A valine set in a loop between a proline and an aspartate marks this site on an SMI1/KNR4 family protein from Escherichia coli. Facing it is a helical minibinder of 87 residues. All structures and outcomes here come from computer prediction, not from experiment.

Target sequence: MAIEISHGISNLDIEKISSLYGITFPNSYINFLSNYNGLFIGSNSYCSIPCLKVDDGEIEFQELYGINTSNPLFDLTKVNNIRDEIVVFKQPFIIGADPVDNFFLFSGNKNDAAIYYWDRTHIHFGDGFDYHEVNEEGNIYMIFEDFSDFYNAIISNVGGENNIIKVIF

Starting binder: MKKSKGEILGFDGNFNLQKLKQIVYEAVQEGKSAEEIYEKLLDYAKKNSNLPEEELKKGLINYLKLMAELSVYGEVFKEILEEALKE

The two are predicted to dock like this:
């Protein structure tokens, strides 16, 4: 399978989520929810985004979450039940994940449209990771200035099958 | 010395963890049982690594433990982990 998307949702439903989490979404993210409401890199595809801030020079991308999906691994509101683990931001909002559930997120700060990447794997492994400079609050990197840049980077860095298909979530 | 996340879990340095999540996501979407999902993960690992099967099983157990802790959907991964531990 290639790039999978869900069914878009209404602006009313998007406003309900915005109000529930106390965040004003950028227009580009509203358009994503309205038209796609979820994105998953399918089994015939892969996505590796260049990122000089991380040691490997790249980050892997797996998914953007959707609302009211039938797949239990894909629910935007359920994933945000743990947003309070992100103590460096006051009202963070998780929007996606890499293959091992490191998160992509908004800070929730009013004038901050940037996308952040949170490498959280070390806080759940004891001696399983060799990250000498990582503190227990995790590594959070600003990786894109807005969602539009992030979305374009995702699409531009899909290898394998890169066609978009609509799937019933 | 930096190890990849795959190496830390006990796989080859080039082992594709993205494929593991893709297998789980797709199998859940297809309504597969935890046993069927574990069998798919093991089959993928055996076909895409030169490591002995017992080492691949250990790596998959480490992966499933990680996901059971990190994922908000950890109960899905925990059910698959229970199947992996029956061996």
């Amino acid at each position: 399978m290639a790039i999978e998307i869900s069914h878009g949702i209404s602006n009313l439903d998007i406003e309900k989520i915005s109000s529930l989490y106390g965040i004003t979404f950028p227009n580009s993210y509203i358009n994503f929810l309205s038209n796609y409401n979820g994105l998953f890199i399918g089994s015939n595809s892969y996505c590796s985004i260049p990122c000089l801030k991380v040691d490997d020079g790249e980050i892997e991308f797996q998914e953007l979450y959707g609302i009211n999906t039938s797949n239990p691994l894909f629910d935007l509101t359920k994933v945000n039940n743990i947003r309070d683990e992100i103590v460096v931001f006051k009202q963070p909002f998780i929007i996606g994940a890499d293959p091992v559930d490191n998160f992509f997120l908004f800070s929730g700060n009013k004038n901050d449209a940037a996308i952040y990447y949170w490498d959280r794997t070390h806080i759940h492994f004891g001696d399983g990771f060799d990250y000498h400079e990582v503190n227990e609050e995790g590594n959070i990197y600003m990786i894109f200035e807005d969602f539009s840049d992030f979305y374009n980077a995702i699409i531009s860095n899909v290898g394998g099958e890169n066609n978009i298909i609509k799937v019933i979530f | 010395m930096k190890k990849s996340k795959g190496e830390i879990l006990g796989f080859d340095g080039n082992f594709n963890l993205q494929k593991l999540k893709q297998i789980v996501y797709e199998a859940v979407q297809e309504g597969k049982s935890a046993e069927e999902i574990y069998e798919k993960l093991l089959d993928y690992a055996k076909k895409n690594s030169n490591l002995p099967e017992e080492e691949l099983k250990k790596g998959l157990i480490n992966y499933l433990k990680l996901m059971a802790e990190l994922s908000v959907y950890g109960e899905v991964f925990k059910e698959i982990l229970e199947e992996a531990l029956k061996e």

Each trial edits the binder and is compared with the best design so far, initially the starting one.

What does Lys2Arg do in the binder's opening loop?

Result: The edit is computed to be neutral and is not kept. Arginine retains lysine's salt bridge to target Asp55 and adds packing there, so either positive side chain seems to serve.

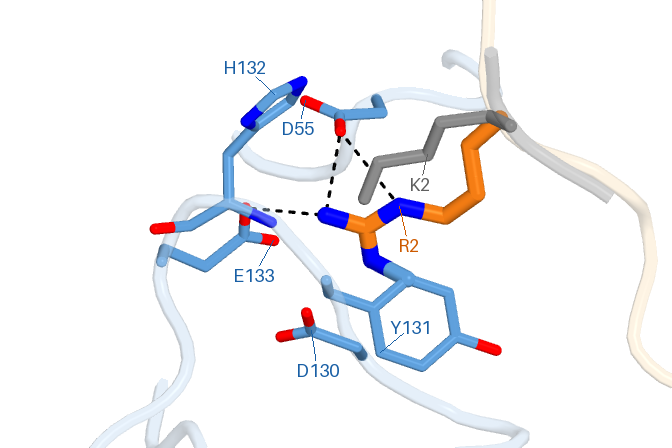
Lys2Arg near target Asp55, with the old side chain gray, the new one orange and target residues blue. The close-ups each come from a single predicted structure, whose polar contacts are dashed; the discussion ignores those that don't recur across predictions.

What about Val72Pro, in the loop before the binder's last helix?

Result: It is expected to enhance affinity and is carried forward. Valine packs against target Val79 and Ile82, proline against Val79 and Phe103. The ring may suit this hydrophobic patch while stiffening the loop, and neighboring binder Tyr73 now reaches Val79 too.

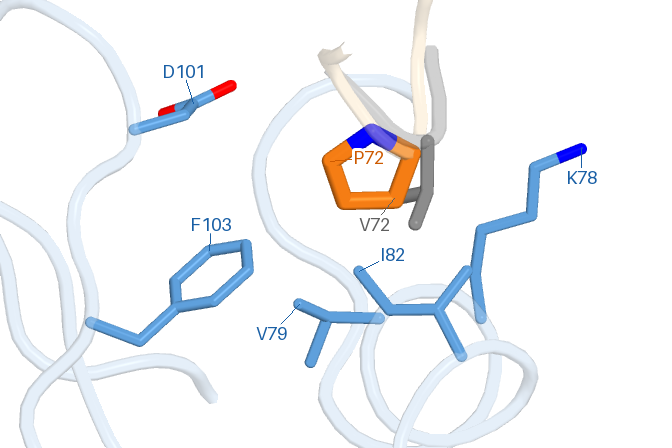
Val72Pro with target Val79, Ile82 and Phe103.

How do Ile8Met, Glu26Tyr and Tyr63Asn fare together?

Result: They underperform badly in silico and are dropped. On binder helix 2, Glu26 hydrogen-bonds to target Ser43; tyrosine instead bonds to target Glu4 and packs on Phe40. The other edited positions have little target contact before or after. The binder shifts and loses its salt bridge to target Asp55, but no single edit can be blamed.

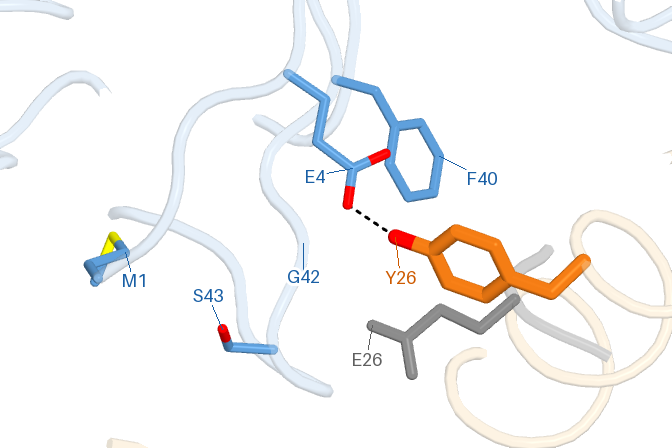
Glu26Tyr with target Glu4, Phe40 and Ser43.

What happens with Leu17Ser on helix 2?

Result: Predicted affinity is essentially unchanged, and leucine stays. Both side chains only graze target Pro99 and Val100, so there is probably little packing to lose.

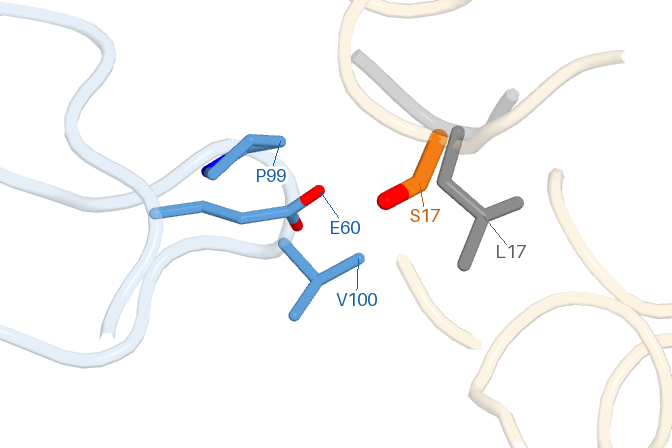
Leu17Ser with target Glu60, Pro99 and Val100.

What comes of combining Gln18Arg, Tyr25Lys and Met67Arg?

Result: The set is computed to be neutral and is left behind. Binder Arg18 and Lys25 retain much of the old packing and form salt bridges to target Glu60 and Glu4, respectively. On helix 4, Arg67 trades methionine's packing on target Val100 and Asp101 for a salt bridge to Asp101. Meanwhile, binder Gln22 loses hydrogen bonds to target Ile41 and Gly42, so gains and losses may cancel.

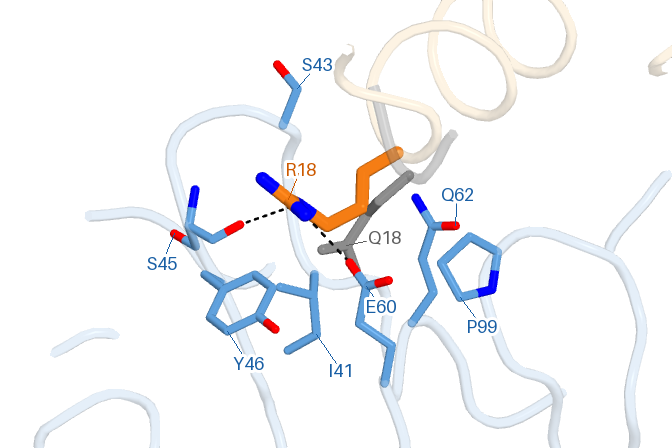
Gln18Arg with target Tyr46, Glu60, Gln62 and Pro99.

And Ile8Lys, Gln18His and Tyr73Trp?

Result: This combination outperforms in silico and becomes the best design so far. Binder His18 keeps glutamine's packing on target Tyr46, Gln62 and Pro99, extends it to Ile41 and Glu60, and gains a hydrogen bond to the Cys47 backbone. Binder Lys8 merely brushes the target, and Trp73 touches less of it than tyrosine does. Histidine's flat, polar ring is a plausible contributor, though the trial does not isolate it.

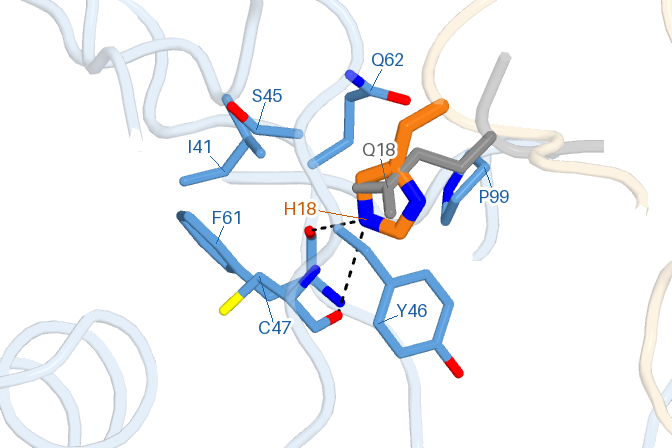
Gln18His with target Ile41, Tyr46, Cys47, Gln62 and Pro99.

How does Met67Asn play out on helix 4?

Result: It is expected to reduce affinity sharply and is discarded. Methionine lies against target Val100 and Asp101, which the shorter, polar asparagine hardly reaches. Since arginine is tolerated here in the earlier combination, the position seems to need length, whether for packing or for a salt bridge.

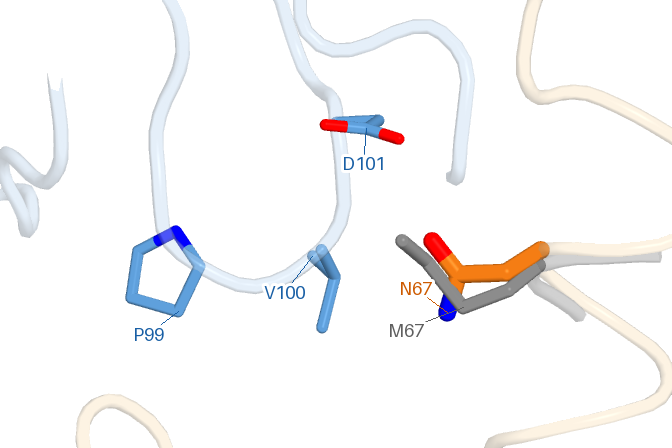
Met67Asn with target Pro99, Val100 and Asp101.

What is the effect of Gly6Ala in helix 1?

Result: The edit is computed to be favorable and is kept. Neither residue has lasting contact with the target, though binder Lys2 regains packing on target Asp55. Alanine favors helices more than glycine does, so the benefit may come from a steadier helix.

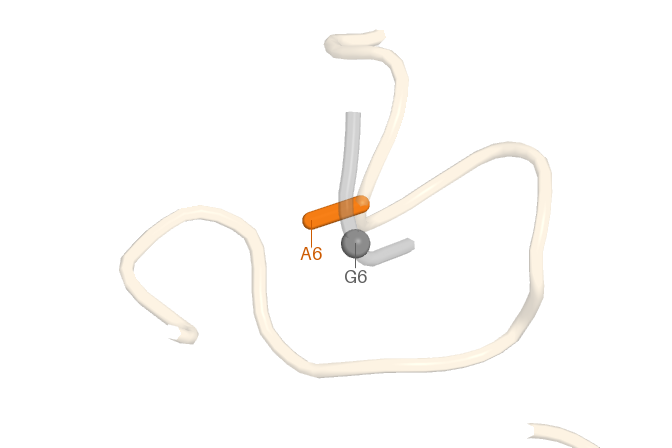
Gly6Ala, with no target residue close enough to draw.

Where do Lys19Arg and Trp73His lead?

Result: The pair is expected to enhance affinity, and both edits are carried forward. Binder Arg19 hydrogen-bonds to the side chain of target Ser43, whereas lysine bonds to its backbone. Binder His73 keeps tryptophan's contacts with target Leu73 and Lys78 but leaves target Pro72. Binder Gln22 also recovers bonds to the backbone of target Ile41 and Gly42. A better polar fit along that stretch may explain the gain, but credit cannot be divided between the edits.

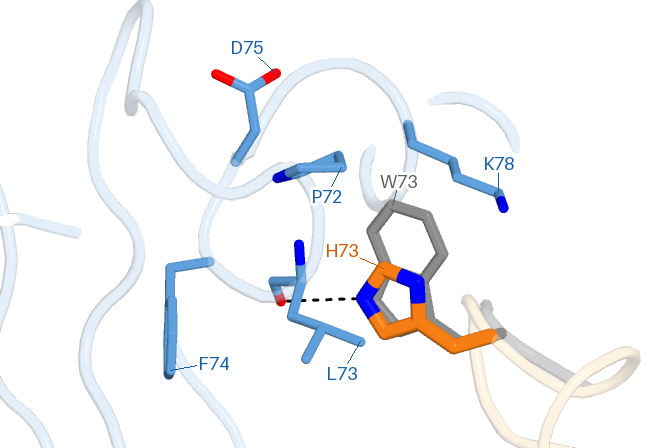
Trp73His with target Pro72, Leu73 and Lys78.

What follows from Glu69Ser on helix 4?

Result: The two designs are about level in silico, so glutamate remains. It packs against and hydrogen-bonds to target His124, while serine makes no lasting contact, suggesting that this link is dispensable.

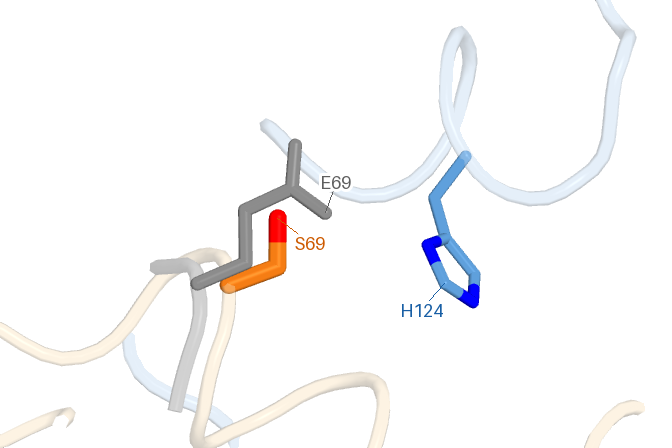
Glu69Ser with target His124.

How about Lys5Asn in helix 1?

Result: No real change in affinity is predicted, and lysine is retained. Asparagine gives up packing on target Val100 and a salt bridge to Asp119, only skimming the surface. The lost contacts do not explain the even outcome.

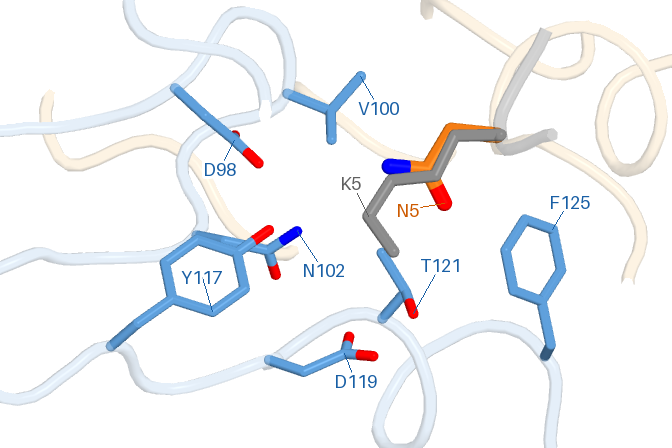
Lys5Asn with target Val100, Asp119 and Thr121.

What do Leu17Met, Gln22His and Leu66Ala do as a group?

Result: They are computed to be strongly unfavorable, and none is kept. Binder Met17 gains packing on target Pro99. Binder His22 loses glutamine's hydrogen bonds to the backbone of target Ile41, Gly42 and Ser45, bonding instead to Glu4 and Ser43. On helix 4, Ala66 keeps target His124 but loses leucine's packing on Val100 and Thr121. Either loss could matter, and the trial cannot separate them.

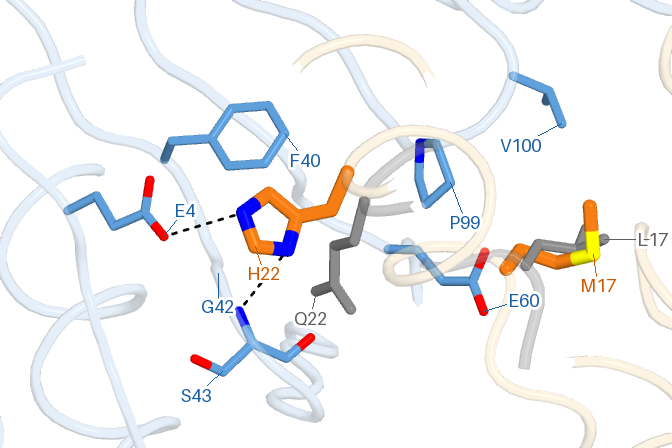
Gln22His and Leu17Met with target Phe40, Gly42, Ser43 and Pro99.

What does Glu75Lys bring to helix 5?

Result: The charge reversal is computed to be neutral and is not adopted. The salt bridge to target Lys78 disappears with nothing in its place, so it probably contributes little.

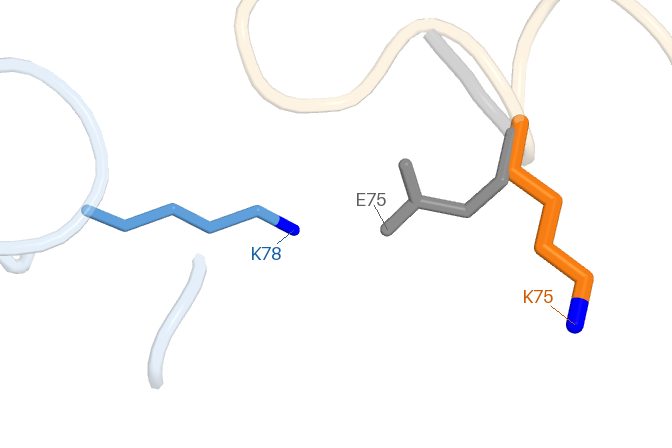
Glu75Lys with target Lys78.

How does Gln22Ile fare on helix 2?

Result: It underperforms in silico, so glutamine stays. Isoleucine still packs on target Phe40 and Gly42, but its hydrocarbon side chain cannot hydrogen-bond to the backbone of Ile41, Gly42 and Ser45. Binder Arg19 and Glu26 also lose their bonds to target Ser43. Packing alone seems insufficient for this stretch of exposed backbone.

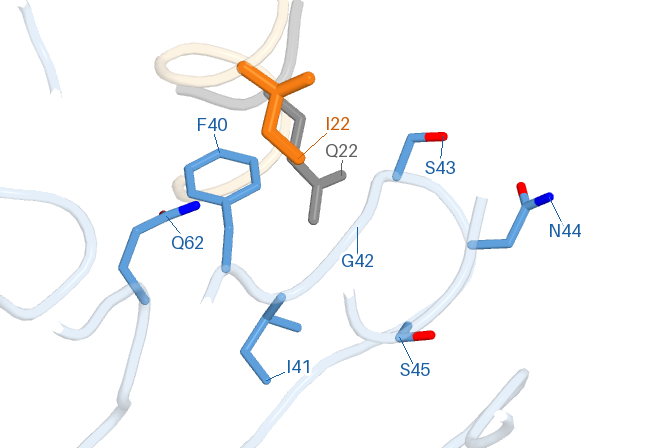
Gln22Ile with target Phe40, Ile41, Gly42, Ser43 and Ser45.

What happens with Ser4Ala and Leu17Tyr?

Result: Together they are expected to reduce affinity and are dropped. Binder Ala4 loses serine's faint contact with target Asp56, while Tyr17 packs on target Pro99, Val100 and Ile123, more firmly than leucine does. However, binder Lys2 lets go of target Asp55, and binder Lys5 moves from target Val100 toward Asp56 and Glu60. The bulky ring may displace the binder's opening segment, though neither edit is tested alone.

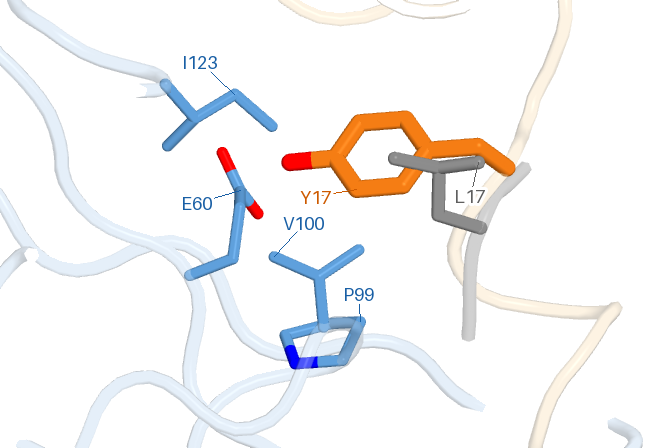
Leu17Tyr with target Pro99, Val100 and Ile123.

The best design overall carries Gly6Ala, Ile8Lys, Gln18His, Lys19Arg, Val72Pro and Tyr73His. It far outperforms the starting design in silico, and its interface is predicted with confidence.

Final binder: MKKSKAEKLGFDGNFNLHRLKQIVYEAVQEGKSAEEIYEKLLDYAKKNSNLPEEELKKGLINYLKLMAELSPHGEVFKEILEEALKE

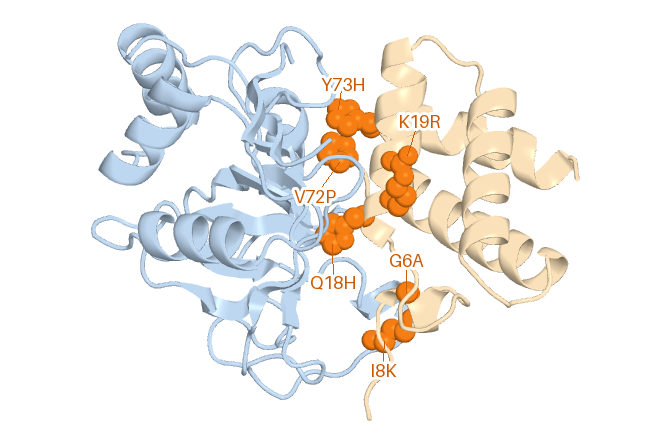
The final complex, with the target pale blue, the binder pale orange and side chains that differ from the start as orange spheres.

What, then, does this target want from a binder? Around target Val100 and Asp101, the predictions favor a long side chain at binder position 67, such as methionine, with binder Leu66 and Leu70 packing nearby. Along target Ile41 to Ser45, they favor the hydrogen-bonding amide of binder Gln22, flanked by Arg19 and Glu26. Proline at binder position 72 suits the hydrophobic patch at target Val79 and Phe103, and helix-forming alanine is preferred to glycine at position 6.

Binder Lys8, His18, Arg19 and His73 are supported only in combinations. Binder Lys21, which pairs with target Glu63 and Asp101, and binder Tyr25, which rests on target Phe40 and Phe74, also carry the modelled interface but are never varied alone. The salt bridges from binder positions 5 and 75 appear optional. The predictions argue against a short polar residue at binder position 67, a purely hydrophobic one at 22 and, less certainly, added bulk at 17.